A histidine on a helix of the target, a bacterial HTH-like domain-containing protein, sits where the two chains of an antibody Fv meet it, and loops from both rest against this residue. Every structure here is computed, and every verdict on binding comes from a predicted score for the interface, not from measurement.

Target sequence: MTINELGTALGNLYHNAQEGEAVAMIHLFGIKYAKEIKEGRYNKKEIAKAAKMPESYGTEISKGVKLAQYVTVKEKIR

Starting Fv: VH: QVQLVQSGAEVKKPGASVKVSCKASGYTFTDYLMHWVRQAPGQRPEWMGWIYPYDGDTKYSQKFQDRVNLTRDTSASTVFMELINLRFEDTAIYYCIRSGSDGPWGQGTLVTVSS VL: EIVLTQSPLSLPVTLGQPASISCRSSQDLDPLMRQLLRNWFQQRPGQSPRRLIYKISERASGVPDRFSGSGSGTDFTLRISRVEAEDIGVYYCMQLVFLQYTFGQGTRLEIK

The predicted pose of the binder on its target:
Amino acid sequence: MTINELGTALGNLYHNAQEGEAVAMIHLFGIKYAKEIKEGRYNKKEIAKAAKMPESYGTEISKGVKLAQYVTVKEKIR
Amino acid sequence: QVQLVQSGAEVKKPGASVKVSCKASGYTFTDYLMHWVRQAPGQRPEWMGWIYPYDGDTKYSQKFQDRVNLTRDTSASTVFMELINLRFEDTAIYYCIRSGSDGPWGQGTLVTVSS
Amino acid sequence: EIVLTQSPLSLPVTLGQPASISCRSSQDLDPLMRQLLRNWFQQRPGQSPRRLIYKISERASGVPDRFSGSGSGTDFTLRISRVEAEDIGVYYCMQLVFLQYTFGQGTRLEIK
């Protein structure tokens, strides 16, 4: 996946989140796309910028990527 | 409580322009995209674009990109939608919508284009 | 271009009977995005559109439990278990993809 494709996926999750869930959606993104992020060796701050969010949220992406070794995203959210 | 309050109804002639305001309150204005959607009589709602108030970045629907301009005033927590070269088919109710699956809609602004 | 196609476009029903409206997206999405990005709106006569269902199946605040949503693949469905007179209006499906809204054509619900 390109950085623009990753940014679009993150932006869809973040900007469409309901109140109080926006940061959780960043973590969900990091878990779901951990492999693509690592393989592309992308700067997480640049992914956040492409997603139309503050670059400081690159830290929250990194937290999701780290969680991916312990958890997976549900295929269907109920 | 989150609120989006839009400016009042407008009557315009073809070829004119209109600028609709949307004042936000009850949340951090720069954290969310603001979308604009319009609904012409008897038609489905139609997306026009969004603005990111943090930096003023915008994206427009291909249909409107040559005629719509979105701006903001962060000190007033207000977004503006300007539509130029008005046509009769631009008669519609125009809505601002905060991003988020539970994001509120403004009350709507009727713009009527008539000779 | 993403298109949402609703069926039926006109839906006359008898009070107290069930109603079902379907929506088909021209774009395939991964299961998580499908679940998160698909909505239903109600527009009563003379009113602005009102969100009924988000995340395919979650009811918005104040929406009666006779409204339900489901979906699979490119298709998602709104159901009303027992139609009441206040349910008259137009129903729109909606999908958010690429940070932009796409609406279906609308389904006009009327009482026979």

Numbering runs sequentially along each chain, without an antibody scheme. Around the histidine, target His15, the heavy chain engages target residues Asn16 to Glu19 and Lys52, while the light chain follows the helix and reaches the target's C-terminal tail. Each design makes one mutation in the incumbent, the best design so far.

The first design changes light-chain proline 31 to arginine in CDR-L1, where the proline rests against target Glu75. Its rank is about the same, and the proline stays. Arginine only grazes target Glu75, Lys76 and Ile77, so its charge apparently finds no firm partner.

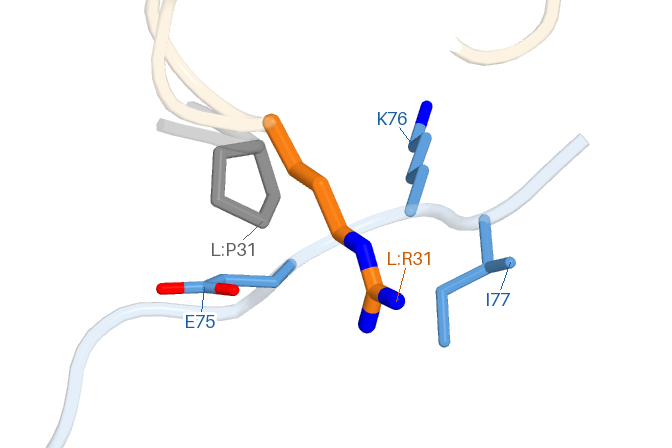
Light-chain proline 31 (gray) to arginine (orange), with target Glu75, Lys76 and Ile77 in blue. Here and below, any dashes link polar atoms that lie close in one sampled model; the discussion ignores those that don't recur across predictions.

In CDR-H1, heavy-chain aspartate 31 to isoleucine replaces a residue that brushes target Tyr14. This design ties with the incumbent and is set aside. Isoleucine skims target Tyr14 and His15, probably burying too little surface to matter.

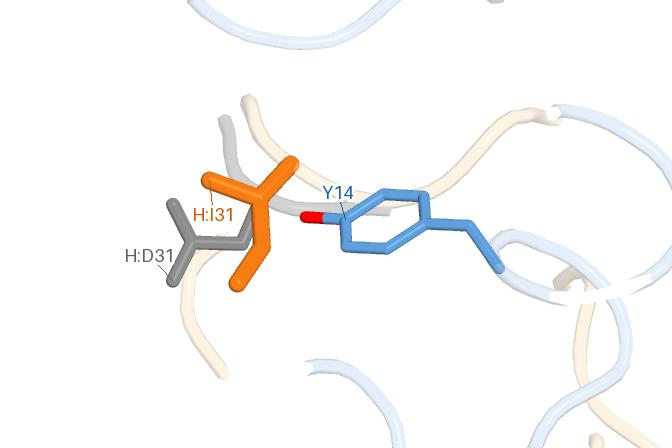
Heavy-chain aspartate 31 to isoleucine, beside target Tyr14.

Heavy-chain serine 99 to glutamine lengthens a CDR-H3 side chain lying against target His15. The design ranks far worse. It yields no reliable bound structure, so crowding beside the histidine is only a guess at the cause.

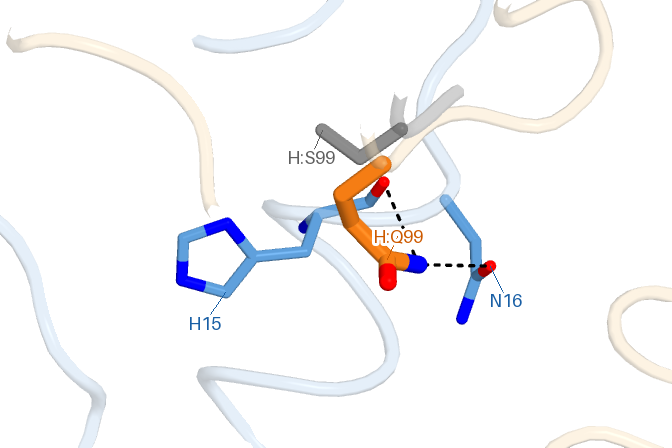
Heavy-chain serine 99 to glutamine, with target His15 and Asn16.

Target His15 also touches CDR-H1, at the site of heavy-chain leucine 33 to glutamine. By the score little changes, and leucine is retained. Glutamine still lies against the histidine while neighbouring contacts shift, suggesting that a flexible polar side chain of similar size can serve.

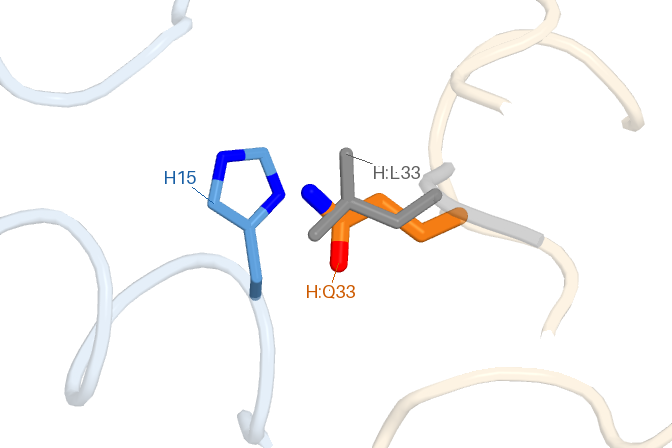
Heavy-chain leucine 33 to glutamine, beside target His15.

Heavy-chain serine 101 to tyrosine alters a CDR-H3 residue that hydrogen-bonds to the backbone of target Asn16, Ala17 and Gln18. The result is level with the incumbent, which stands. Tyrosine keeps the backbone bond to target Ala17 and leans on that residue and Gln18, perhaps repaying lost hydrogen bonds with packing.

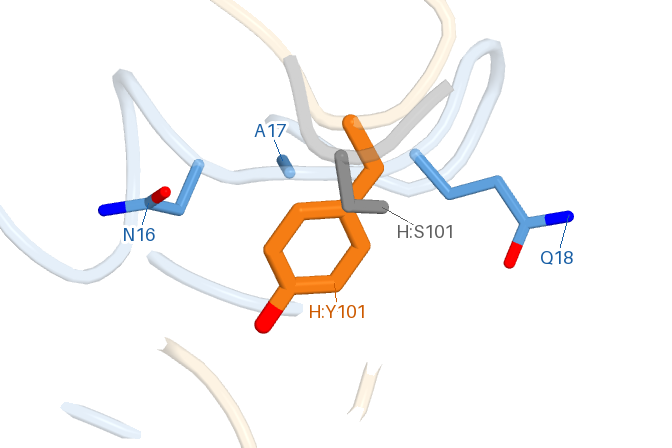
Heavy-chain serine 101 to tyrosine, with target Asn16, Ala17 and Gln18.

In the framework, light-chain tyrosine 54 to phenylalanine removes the hydroxyl from a residue that touches and hydrogen-bonds to target Gln18. The ranking hardly moves, and tyrosine stays. The ring keeps its contact without the hydrogen bond, which therefore seems dispensable.

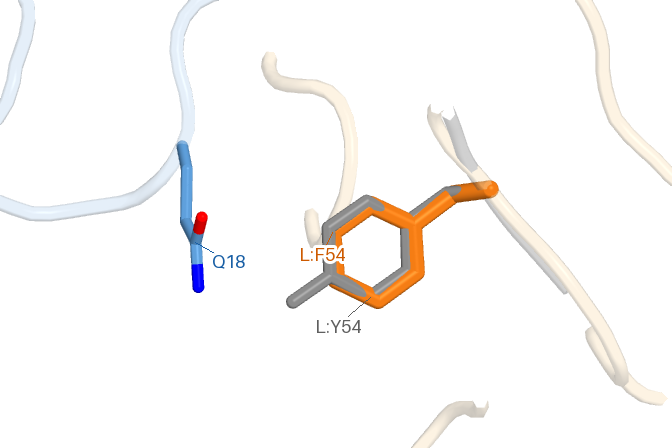
Light-chain tyrosine 54 to phenylalanine, beside target Gln18.

Heavy-chain aspartate 102 to asparagine neutralizes a CDR-H3 residue that contacts target Gln18 and Glu19, bonding to the glutamate's backbone while lying near its negative charge. The design is superior by the score and becomes the incumbent. Asparagine touches target Ala17 to Glu19 only lightly, and light-chain Leu96 gains a backbone hydrogen bond to target Asn16. Relief of repulsion is a plausible contributor, though the heavy-chain Tyr101 design also separated these charges and gained that bond without benefit.

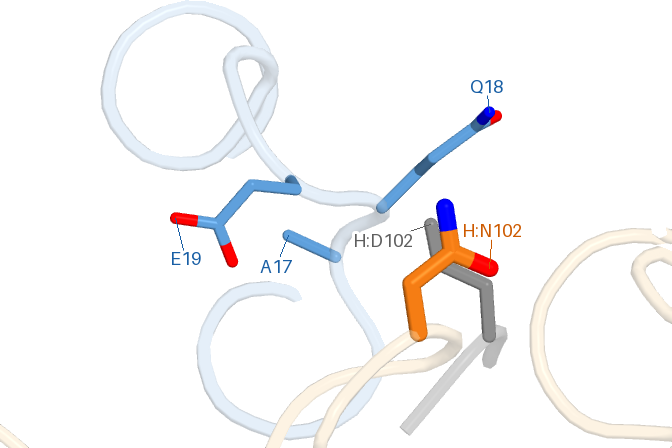
Heavy-chain aspartate 102 to asparagine, with target Ala17, Gln18 and Glu19.

On this background comes light-chain proline 31 to glutamate, the proline now scarcely reaching target Glu75. It ranks better, and both mutations are carried forward. Glutamate merely brushes target Glu75 and Lys76, but light-chain Glu58 gains a salt bridge to target Arg78, and light-chain Leu32 and Leu96 settle against target Lys76 and His15, respectively. Since arginine did not help earlier, a negative charge near the largely basic tail may matter more than removing proline.

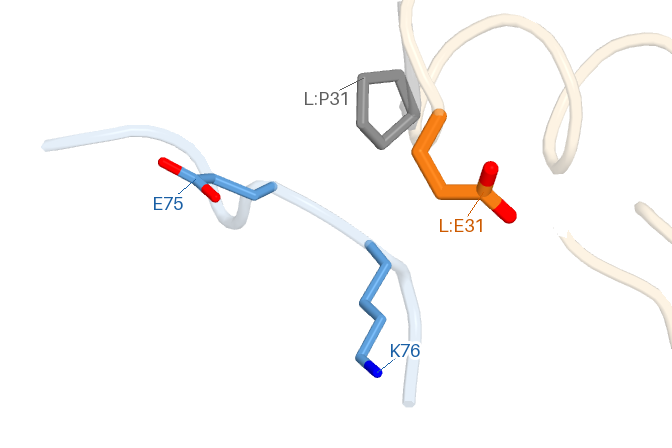
Light-chain proline 31 to glutamate, with target Glu75 and Lys76.

Heavy-chain leucine 33 to tyrosine puts a ring where leucine now contacts both target His15 and Lys52. By the score it is far inferior. Tyrosine keeps those contacts and bonds to the lysine's backbone, but heavy-chain Asp31 and Tyr32 lose their hold on target Tyr14. Given that glutamine is tolerated, the ring's bulk probably displaces CDR-H1.

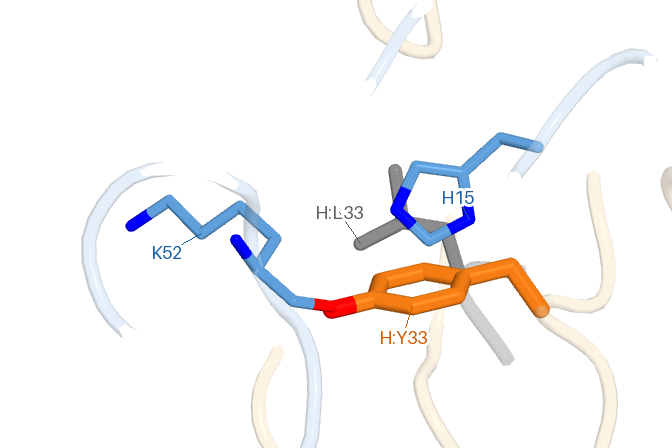
Heavy-chain leucine 33 to tyrosine, with target His15 and Lys52.

In CDR-L3, light-chain valine 97 to proline changes a residue in glancing contact with target Asn12. This design ranks far worse. Proline's contact is equally faint, yet heavy-chain contacts with target Tyr14 disappear. The local contacts do not explain the drop; proline may constrain the loop unfavorably.

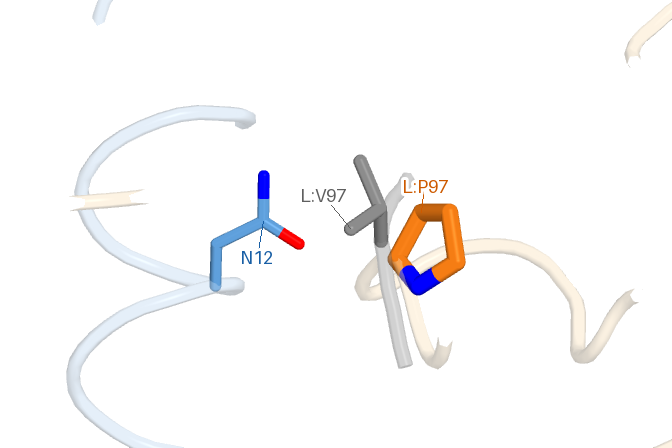
Light-chain valine 97 to proline, beside target Asn12.

Heavy-chain serine 101 to tryptophan revisits the residue bonded to the target backbone from Asn16 to Gln18. The outcome is inferior by the score. Tryptophan rests on target Gln18 with none of those bonds. Tyrosine preserves a backbone link here, so the larger ring likely goes beyond what that pairing can accommodate.

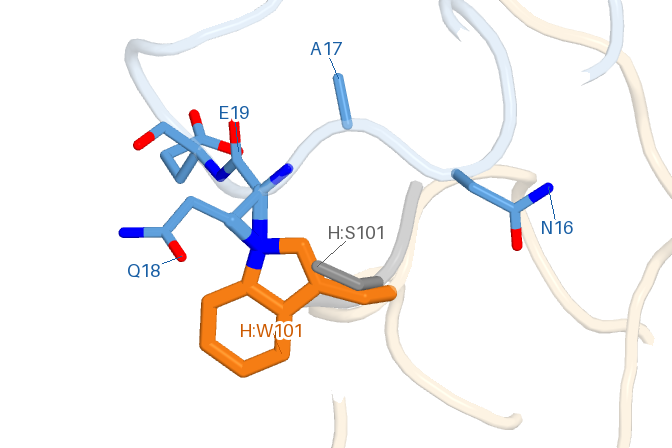
Heavy-chain serine 101 to tryptophan, with target Asn16 to Glu19.

Light-chain leucine 96 to threonine shortens a CDR-L3 residue that lies against target His15 and Asn16 and bonds to the latter through its own backbone. It ranks far worse than the incumbent. Threonine makes a hydrogen bond to target Asn16, apparently a poor substitute for the lost packing and backbone bond.

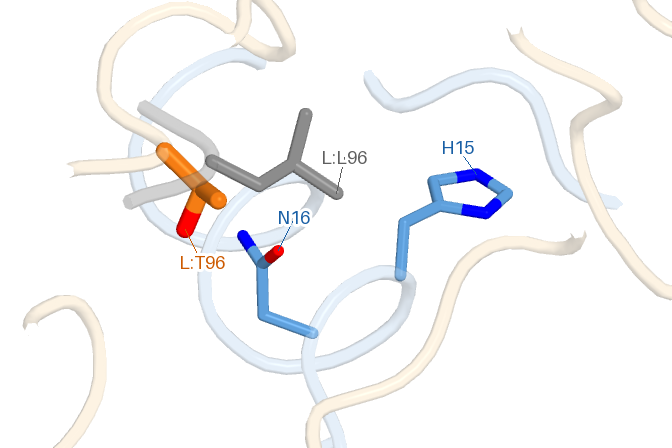
Light-chain leucine 96 to threonine, with target His15 and Asn16.

Light-chain leucine 96 to asparagine offers the same target pair, His15 and Asn16, an amide of roughly leucine's shape. The design ranks worse. Asparagine retains the packing and backbone bond with target Asn16 and adds a side-chain bond, which may limit the damage, but it loses target His15.

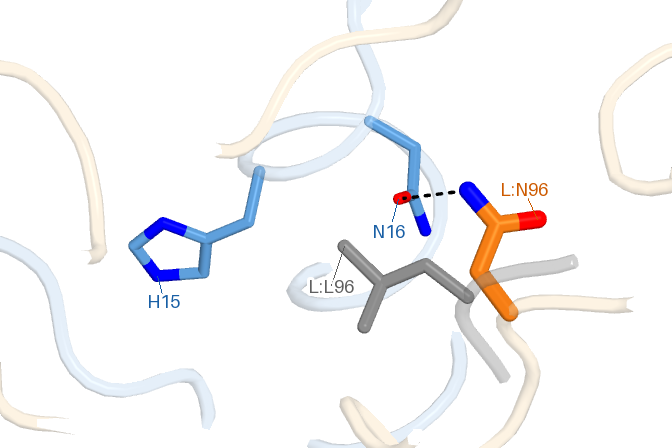
Light-chain leucine 96 to asparagine, with target His15 and Asn16.

In CDR-H2, heavy-chain tyrosine 52 to glycine removes a side chain that covers target Lys52 and Met53 and bonds to the methionine's backbone. The score places this design far below the incumbent. Glycine makes no lasting contact, and CDR-H1 loses target Tyr14, suggesting that the ring also supports the neighbouring loop.

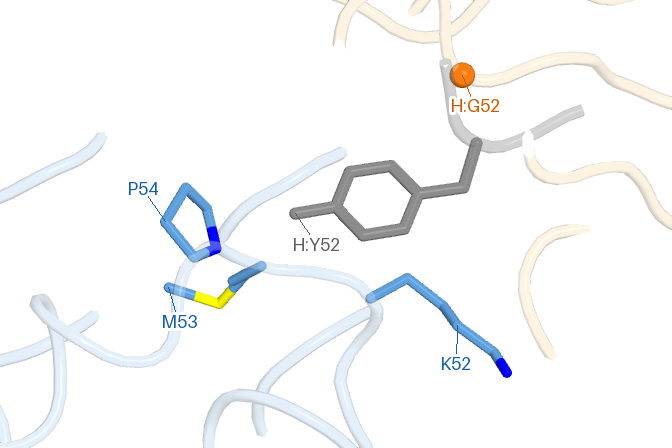
Heavy-chain tyrosine 52 to glycine, with target Lys52, Met53 and Pro54.

Light-chain leucine 32 to glycine affects a CDR-L1 residue that pairs backbones with target Glu75 and rests on target Lys76. It is far inferior by the score. Glycine has no stable hold on the target, and the salt bridge between light-chain Glu58 and target Arg78 also goes. Leucine probably helps to position the tail.

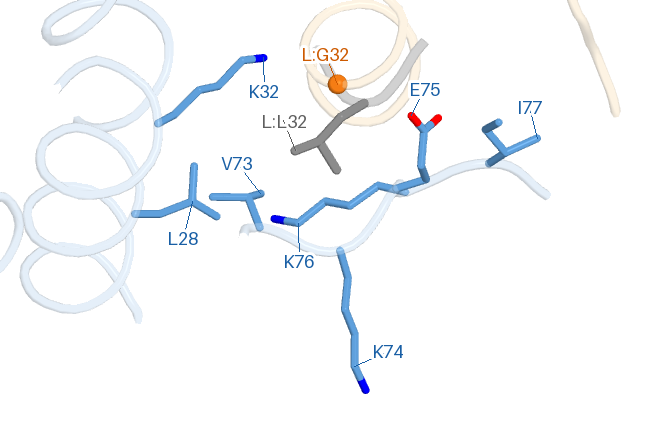
Light-chain leucine 32 to glycine, with target Leu28, Lys32 and Val73 to Ile77.

Light-chain leucine 96 to aspartate brings a charge to the leucine's place against target His15 and Asn16. The resulting design ranks far worse. Aspartate touches target Asn16 but, like threonine, loses both the histidine contact and the backbone bond. Stripping water from a carboxylate may add to the cost.

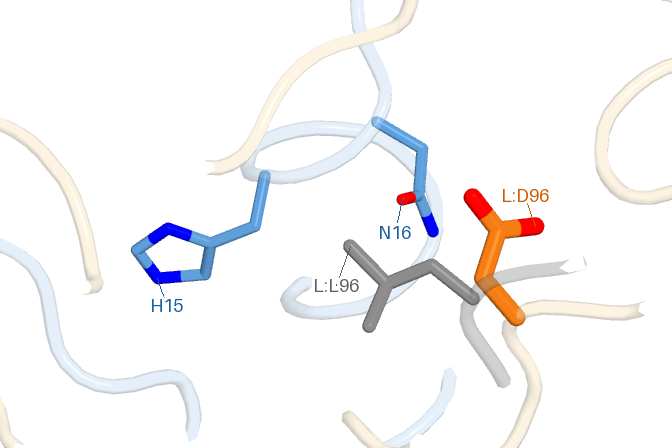
Light-chain leucine 96 to aspartate, with target His15 and Asn16.

Heavy-chain tyrosine 52 to asparagine exchanges the ring on target Lys52 and Met53 for a small amide. By the score, the design is far inferior. Asparagine bonds to the backbone of target Lys52 but loses the packing, so, as with glycine, the missing ring surface is the likely cause.

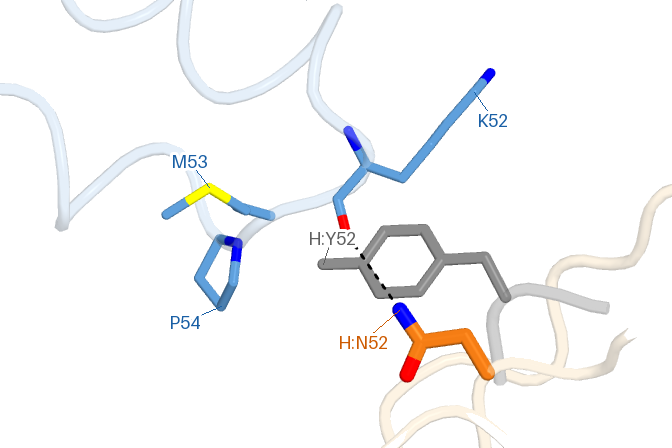
Heavy-chain tyrosine 52 to asparagine, with target Lys52, Met53 and Pro54.

The best design overall combines heavy-chain aspartate 102 to asparagine with light-chain proline 31 to glutamate. It ranks far better than the start, and its interface is predicted with moderate confidence.

Final Fv: VH: QVQLVQSGAEVKKPGASVKVSCKASGYTFTDYLMHWVRQAPGQRPEWMGWIYPYDGDTKYSQKFQDRVNLTRDTSASTVFMELINLRFEDTAIYYCIRSGSNGPWGQGTLVTVSS VL: EIVLTQSPLSLPVTLGQPASISCRSSQDLDELMRQLLRNWFQQRPGQSPRRLIYKISERASGVPDRFSGSGSGTDFTLRISRVEAEDIGVYYCMQLVFLQYTFGQGTRLEIK

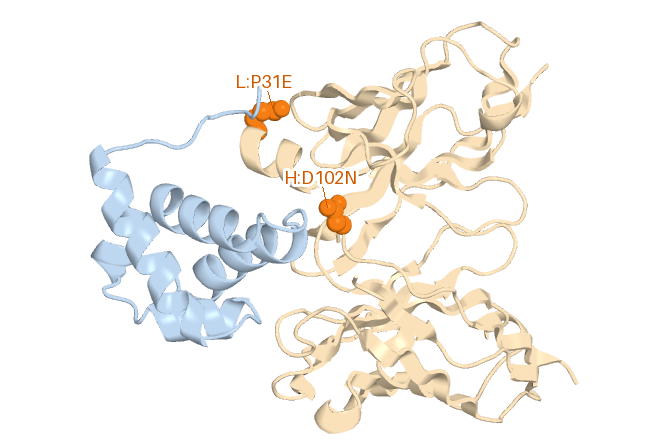
The final complex, with the target pale blue, the binder pale orange and the side chains that differ from the start as orange spheres.

Against this target, the predictions favor a close fit around its His15 and Asn16: leucine at light-chain 96, a small serine at heavy-chain 99, a medium-sized side chain at heavy-chain 33, and a residue at heavy-chain 101 that preserves backbone pairing. On the flanks, they favor tyrosine at heavy-chain 52 against target Lys52 and Met53, and leucine at light-chain 32 against the tail. The preferred model also has salt bridges to target Glu19, Glu21, Lys32, Lys52 and Arg78, a neutral amide at heavy-chain 102, and an acid at light-chain 31. For predicted binding, the things to avoid are much larger side chains beside the histidine, proline at light-chain 97, and glycine or small polar residues at light-chain 32 and 96 or heavy-chain 52, wherever these take away packing, even if a new hydrogen bond appears in return.